Target, the CRISPR-associated endoribonuclease Cas2: MDYLIVYDISDHKKRLKVSRLLQKFGYRIQYSAFYLPETKGNIIDFLFKEISKLIDKNTDRVFFYPVHPPEVFKGYPLEPWKIFII

Starting binder, a nanobody (VHH): QVQLVETGGGLVQPGGSLRLSCTASGFTISNAYMNWVRQAPGKGLEWLSGIIVHINYGYYVDSVKGRFTISRDNAKNTLYLQMNSLQPDDTAVYFCARGPSIFDDDVDDADYWGQGTQVTVSS

This is the structural model for those sequences.
């Protein structure tokens, strides 16, 4: 299953830690959004657990959306993210 | 007491392959964040690959992606690095190391190191 992970994290150090963690598993497609292709459920559970320990539930939000792979792409590829170069 | 022992180094020709092993004692790798790091002659430490052992997920520096594969055998308490398409620039001492957390993921954060194993790629 593919996942889109989007977040809004107030603390810049925590935001950087989450971004560095997600870079191990997927591709940044916007400043606070990562695309994780073909990701197993146990990995999603791991990420949810670890990110939940780090964030402040009163100021921060993180969403894990199961998504389908893009069937159609139109437009220029995202720089510096190479995820849509097909 | 925690020990990490690397084996499997040696001399190999360019284009060749080696599999390194790292046997741990004093802790169970299945609960750990494990890494491979190398040091070329006269150079600093270079992080290569890490694994989140309990979910069996490996990740790599771009320069070795596709050539190196990190893996483990929990029953043997052993970490592996399969190295393919080796080139002279891969000549180094290779270390396994244990990291304290997934958020502390560079060479400066490792708390235990092995003694290293020499890999030499030469004609």
């Amino acid at each position: 299953m593919d996942y889109l992970i989007v977040y809004d994290i107030s603390d810049h150090k925590k935001r950087l830690k989450v971004s560095r963690l997600l870079q191990k598993f997927g591709y940044r497609i916007q400043y606070s959004a990562f695309y994780l292709p073909e990701t197993k459920g146990n990995i999603i559970d791991f990420l949810f657990k670890e990110i939940s320990k780090l964030i402040d539930k009163n100021t921060d939000r993180v969403f894990f959306y199961p998504v389908h792979p893009p069937e159609v792409f139109k437009g220029y590829p995202l720089e510096p993210w190479k995820i849509f170069i097909i | 007491q925690v020990q990490l022992v690397e084996t499997g180094g040696g001399l190999v020709q360019p284009g060749g392959s080696l599999r390194l092993s790292c046997t741990a004692s004093g802790f169970t790798i299945s609960n750990a964040y494990m890494n491979w790091v190398r040091q070329a002659p006269g150079k600093g430490l270079e992080w290569l690959s890490g694994i989140i052992v309990h979910i069996n997920y490996g990740y790599y520096v771009d320069s070795v992606k596709g050539r190196f594969t990190i893996s483990r055998d929990n029953a043997k308490n052993t970490l592996y690095l399969q190295m393919n398409s080796l080139q002279p620039d891969d000549t180094a001492v290779y270390f396994c190391a244990r990291g304290p957390s997934i958020f502390d993921d560079d060479v400066d954060d490792a708390d235990y190191w092995g003694q290293g194993t020499q890999v030499t790629v030469s004609s």

The site is a helical surface of Cas2 where hydrophobic L21, F25, I43, F46 and L54 lie alongside basic K17, R20 and K24 and acidic E50. The nanobody meets it with I52, H54, I55, Y57 and Y59 from its CDR2 loop and I102 and F103 from CDR3. Numbering is sequential along each chain and follows no antibody scheme.

All structures and binding outcomes here come from computed models of the complex, not from measurements. Each mutant is built from and compared with the template, the best design so far.

## Mutant 1

Is binding impaired by Y57->L with Y59->F in CDR2?

Prediction: Yes, severely. In the template, Y57 hydrogen-bonds to the backbone of target K24 and touches F25 and I43, while binder Y59 rests against K24. The mutant has no reliable placement. Both hydroxyls and one ring are gone, but neither substitution can be blamed alone.

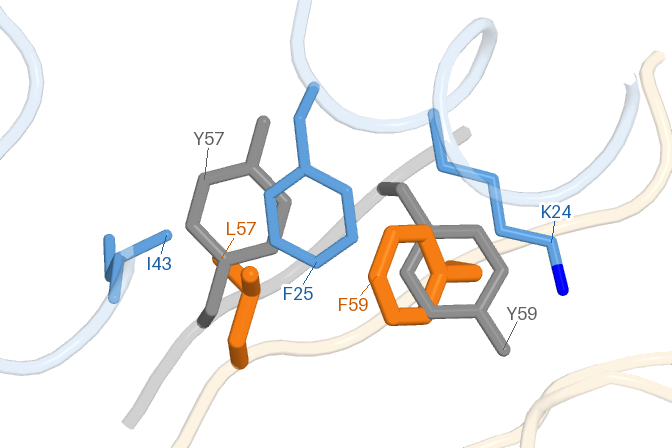
Y57->L and Y59->F near target K24, F25 and I43, with old side chains gray, new ones orange and target residues blue. Each close-up shows one of several predicted models, with close polar atoms joined by dashes; the description keeps to bonds found in a majority of the models.

## Mutant 2

I55->V in CDR2: good idea or bad idea for binding?

Prediction: Bad idea; modelled binding drops. Isoleucine spans target I43 and F46, whereas valine, one carbon smaller, reaches only I43. Losing the hydrophobic contact with F46 is the likely cost.

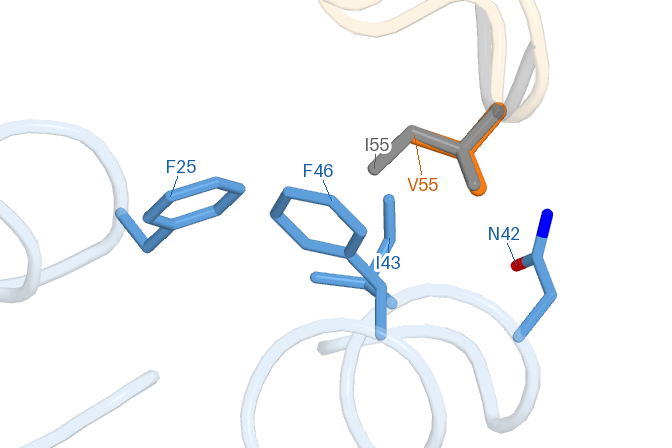
I55->V beside target F25, N42, I43 and F46.

## Mutant 3

Does Y57->F in CDR2 with F103->L in CDR3 enhance affinity over the template?

Prediction: No, expected affinity is diminished. Phenylalanine at 57 cannot make tyrosine's hydrogen bond to the target K24 backbone, and leucine at 103 replaces a ring nestled among target K17, L21, E50 and L54. Either loss could matter, and the mutant's position is too uncertain to assign new contacts.

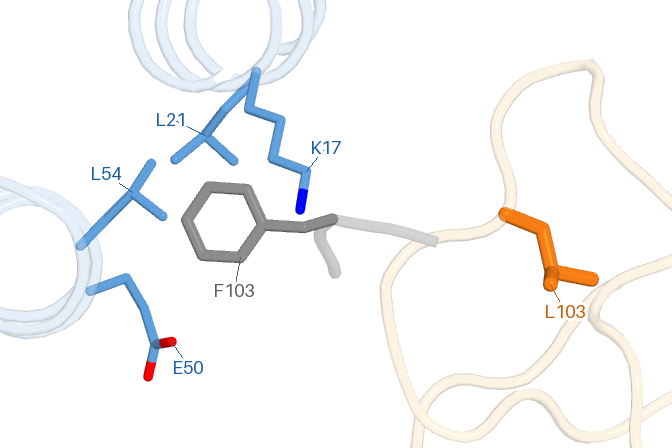
F103->L, with the mutant overlaid on the template's pose, near target K17, L21, E50 and L54.

## Mutant 4

With Y57->H in CDR2 and I102->V in CDR3, does the binder become less sticky toward the target?

Prediction: No, it is modelled as stickier and becomes the template. H57 keeps the hydrogen bond to the target K24 backbone and the F25 contact, but gives up I43. V102 keeps target L21 and F46 without leaning on K24, and binder I55 gains contact with target F25. The smaller side chains may let the loops settle better, though this pair does not separate their contributions.

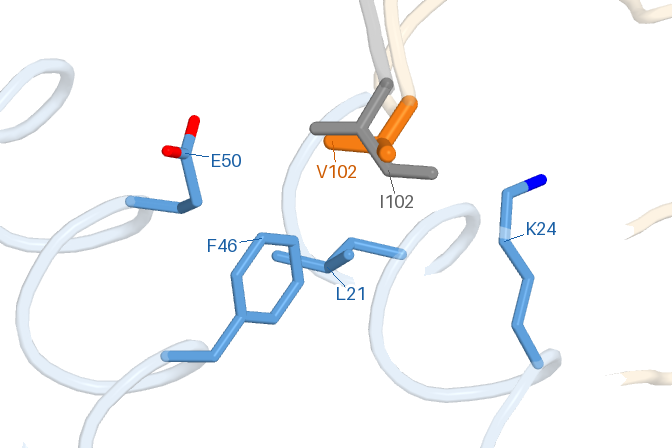
I102->V among target L21, K24, F46 and E50.

## Mutant 5

Does H54->S in CDR2 impair binding?

Prediction: Not at all; computed binding is enhanced, and S54 is carried forward. Histidine lies against target F46, which serine only grazes. Elsewhere, binder D62 is no longer close to the like-charged target E79, while binder D106 loses a salt bridge to target K24. Reduced repulsion may help, but the contacts do not clearly explain the gain.

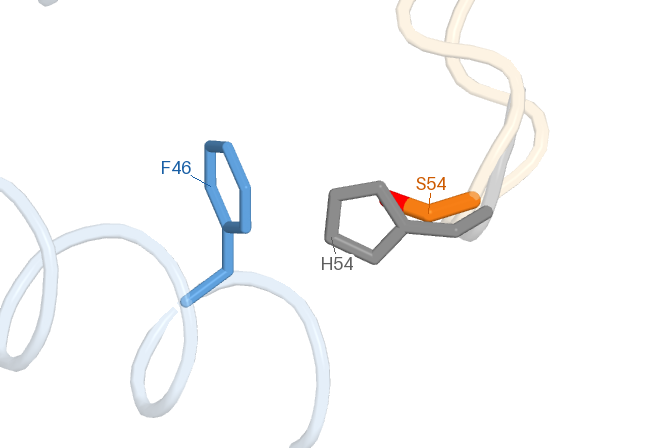
H54->S next to target F46.

## Mutant 6

Is V102->D in CDR3 a good or a bad idea?

Prediction: A bad one, as expected affinity falls. In this template, V102 contacts target L21, F46 and E50, and its backbone hydrogen-bonds to K24. Aspartate merely brushes target R20, and binder F103 loses target K17. A carboxylate probably fits poorly between hydrophobic side chains and a glutamate.

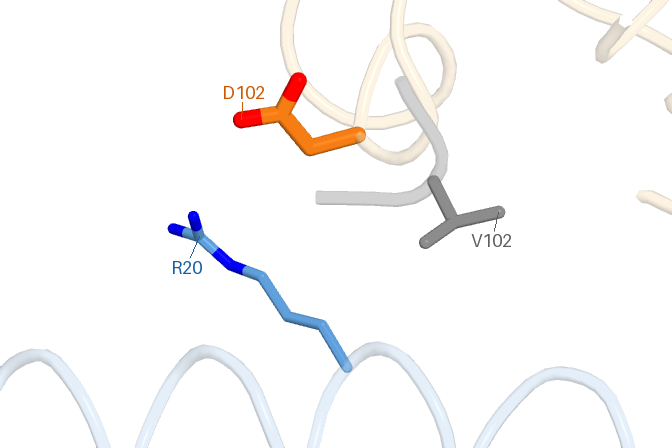
V102->D near target R20, with the old binder overlaid on the new pose.

## Mutant 7

Does the CDR2 mutant I52->M show higher affinity than the template?

Prediction: No, computed affinity is greatly diminished. Isoleucine touches target F25 and F46; methionine keeps both and adds L21 and K24. These contacts do not explain the loss, although a longer, flexible chain may fit less well than a compact, branched one.

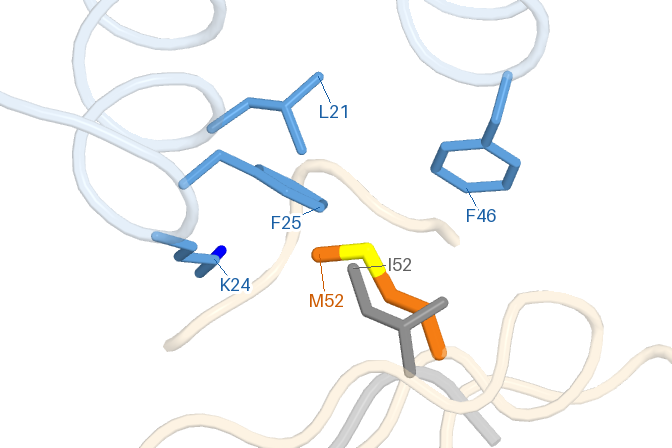
I52->M with target L21, K24, F25 and F46.

## Mutant 8

Does I55->W in CDR2 make the binder less sticky?

Prediction: Yes, far less sticky in the model. I55 sits against target F25 and F46, whereas the tryptophan mutant finds no convincing binding arrangement. The double ring is probably too bulky for this space.

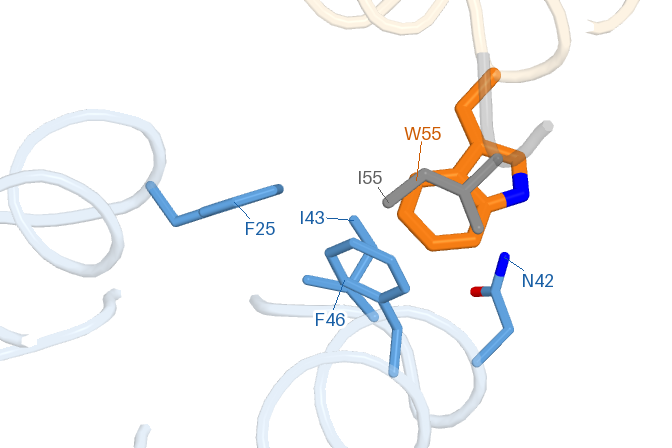
I55->W beside target F25, N42, I43 and F46.

## Mutant 9

Is binding impaired by F103->V with D105->E in CDR3?

Prediction: Yes, impaired. F103 fills the space among target K17, L21, E50 and L54, while valine only skims K17, L21 and L54. At 105, faint contact with target R20 gives way to packing and a salt bridge with K24. The lost ring plausibly outweighs the new charge pair, but the two effects are not isolated.

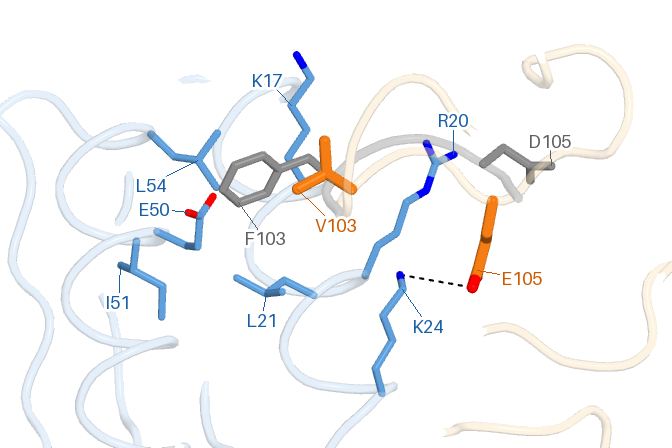
F103->V and D105->E with target K17, R20, L21, K24, E50 and L54.

## Mutant 10

H57->V in CDR2 plus F103->Y in CDR3: good idea or bad idea?

Prediction: Bad idea; modelled binding drops sharply. V57 touches target F25 and I43 but loses histidine's hydrogen bond to the K24 backbone. Y103 retains target K17, L21 and L54, and hydrogen-bonds to the E50 backbone. The pose shifts, with binder Y33 meeting target F46 and binder V102 losing its backbone bond to K24. The new contacts apparently fail to compensate, and either substitution could be responsible.

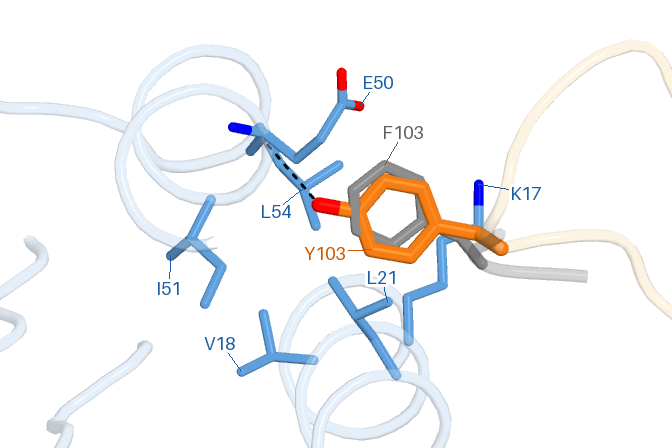
F103->Y among target K17, V18, L21, E50, I51 and L54.

## Mutant 11

Does D105->W in CDR3 improve on the template's affinity?

Prediction: No, expected affinity is lower. Aspartate only grazes target R20, and tryptophan finds no lasting contact. Removing a negative charge near a basic surface may be the cost.

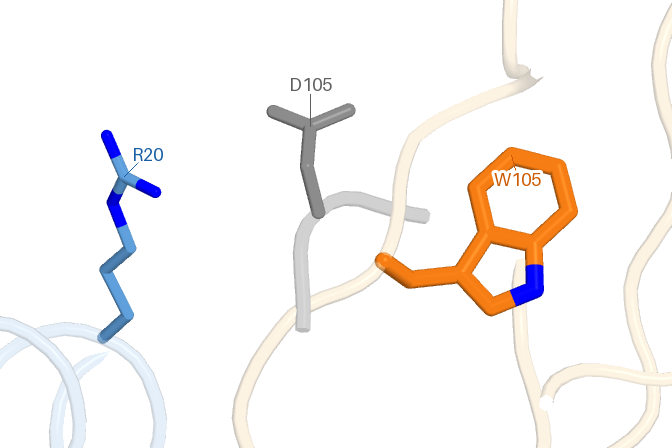
D105->W near target R20.

## Mutant 12

With A32->G in CDR1, does the binder lose stickiness?

Prediction: No, it is modelled as about equally sticky, and the template keeps A32. Neither residue steadily contacts the target, which may be why the methyl group matters little.

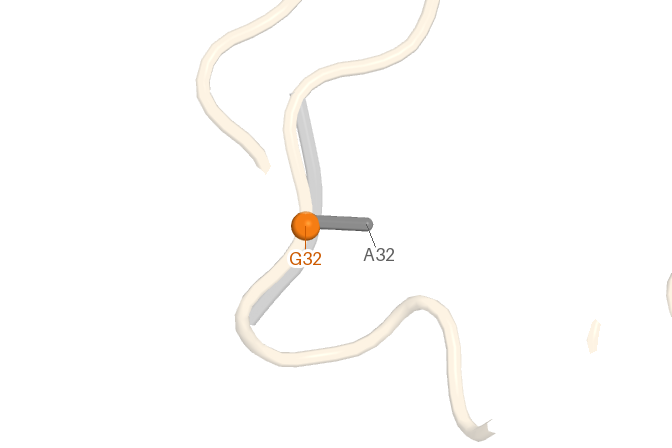
A32->G, with no target residue close enough to draw.

## Mutant 13

Does H57->Y, restoring the starting residue in CDR2, impair binding?

Prediction: Yes, computed binding weakens. Both rings hydrogen-bond to the target K24 backbone and touch F25. Tyrosine also reaches target I43, as binder I55 now does, but binder V102 loses its backbone bond to K24. This single substitution shows that histidine is favored in this template, perhaps because its smaller ring lets both loops engage K24.

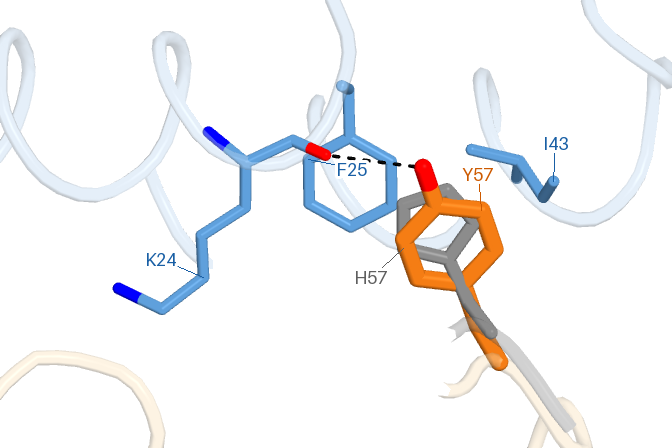
H57->Y beside target K24, F25 and I43.

## Mutant 14

G99->A in CDR3: good or bad for binding?

Prediction: Good; expected affinity rises, and A99 joins the template. Neither residue steadily touches the target. However, binder D104 and D106 gain salt bridges to target K17 and R20, respectively, while binder V102 loses its backbone bond to K24. Alanine restricts the backbone more than glycine and may hold the loop with its acidic side chains facing the target.

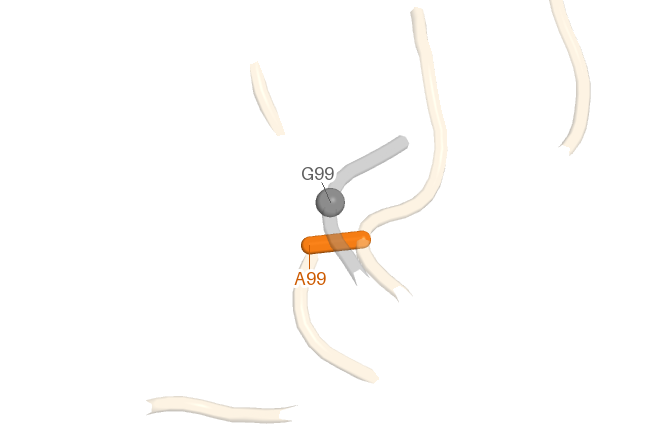
G99->A, with no target residue near enough to show.

## Mutant 15

Does the CDR3 mutant F103->D show enhanced affinity over the template?

Prediction: No, modelled affinity is diminished. Aspartate keeps target K17 and L54, forming a salt bridge with K17, but loses L21 and E50. Binder V102 and D106 gain contacts with target K24, while the bridges from binder D105 to K24 and D106 to R20 disappear. A charge pair seems a poor replacement for the ring's broad hydrophobic contact.

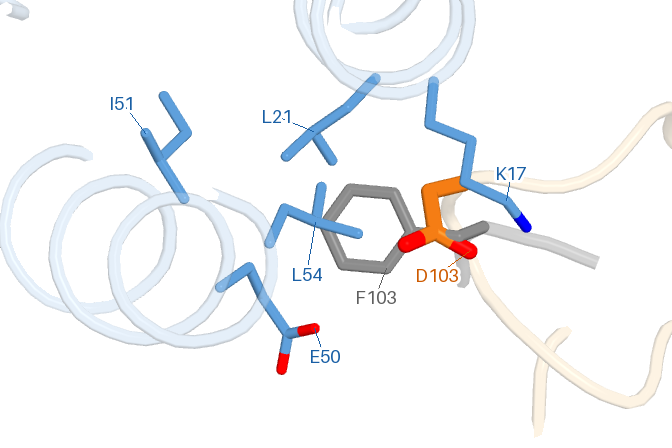
F103->D among target K17, L21, E50, I51 and L54.

## Mutant 16

Is the binder less sticky with Y59->Q in CDR2?

Prediction: Yes, it is expected to be less sticky. Both residues lie against target K24, and binder Y33 gains contact with target F46, so the contacts offer no clear explanation. A flat ring may cover lysine's hydrocarbon stem better than flexible glutamine does.

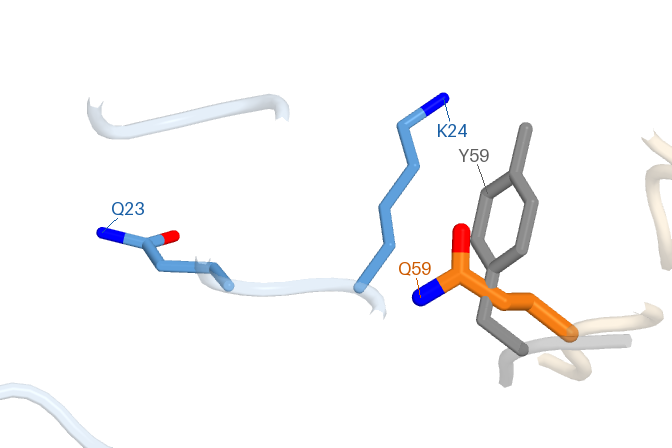
Y59->Q beside target Q23 and K24.

## Mutant 17

Is binding impaired by D105->Y in CDR3?

Prediction: Yes, impaired. D105 forms a salt bridge with target K24, whereas tyrosine has no stable partner. Binder D104 and D106 also lose their bridges to target K17 and R20, although binder V102 regains its backbone bond to K24. The acidic stretch may work as a unit.

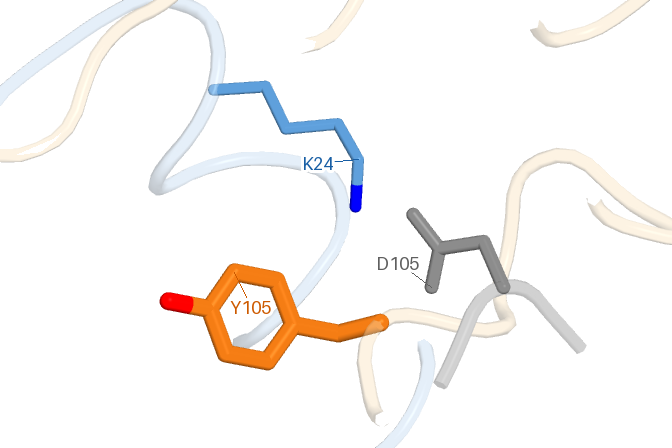
D105->Y near target K24.

## What the target wants

The best design carries H54->S, Y57->H, G99->A and I102->V: QVQLVETGGGLVQPGGSLRLSCTASGFTISNAYMNWVRQAPGKGLEWLSGIIVSINHGYYVDSVKGRFTISRDNAKNTLYLQMNSLQPDDTAVYFCARAPSVFDDDVDDADYWGQGTQVTVSS

It is predicted to bind far better than the starting nanobody, with moderate confidence in the modelled interface.

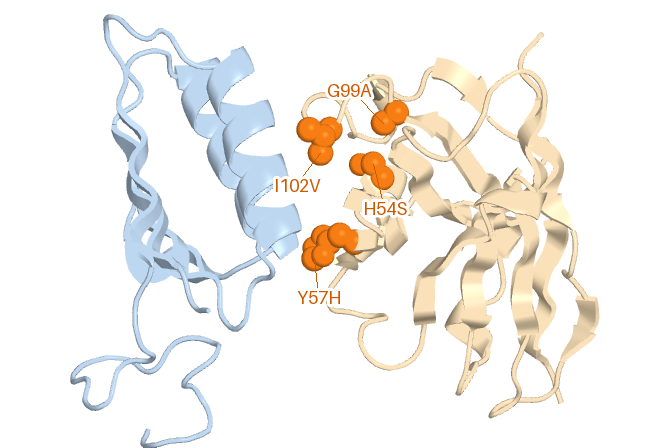
The final complex, with the target pale blue, the binder pale orange and side chains that differ from the start as orange spheres.

In CDR2, the predictions favor isoleucine at 52 and 55 against target F25 and F46, histidine at 57 bonding to the target K24 backbone, and tyrosine at 59 resting on that lysine. Small, polar serine is preferred to histidine at binder position 54.

In CDR3, they favor a compact hydrophobic residue at 102 against target L21 and F46, and phenylalanine at 103 among target K17, L21, E50 and L54. Binder D104, D105 and D106 pair with target K17, K24 and R20, respectively, probably helped by alanine at 99.

The predictions disfavor methionine at 52, a smaller or much bulkier residue at 55, glutamine at 59, aspartate at 102 or 103, and aromatic rings at 105. Extra contacts alone do not ensure better predicted binding: this surface appears to reward closely fitted hydrophobic side chains, with negative charge kept beside them, facing its basic residues.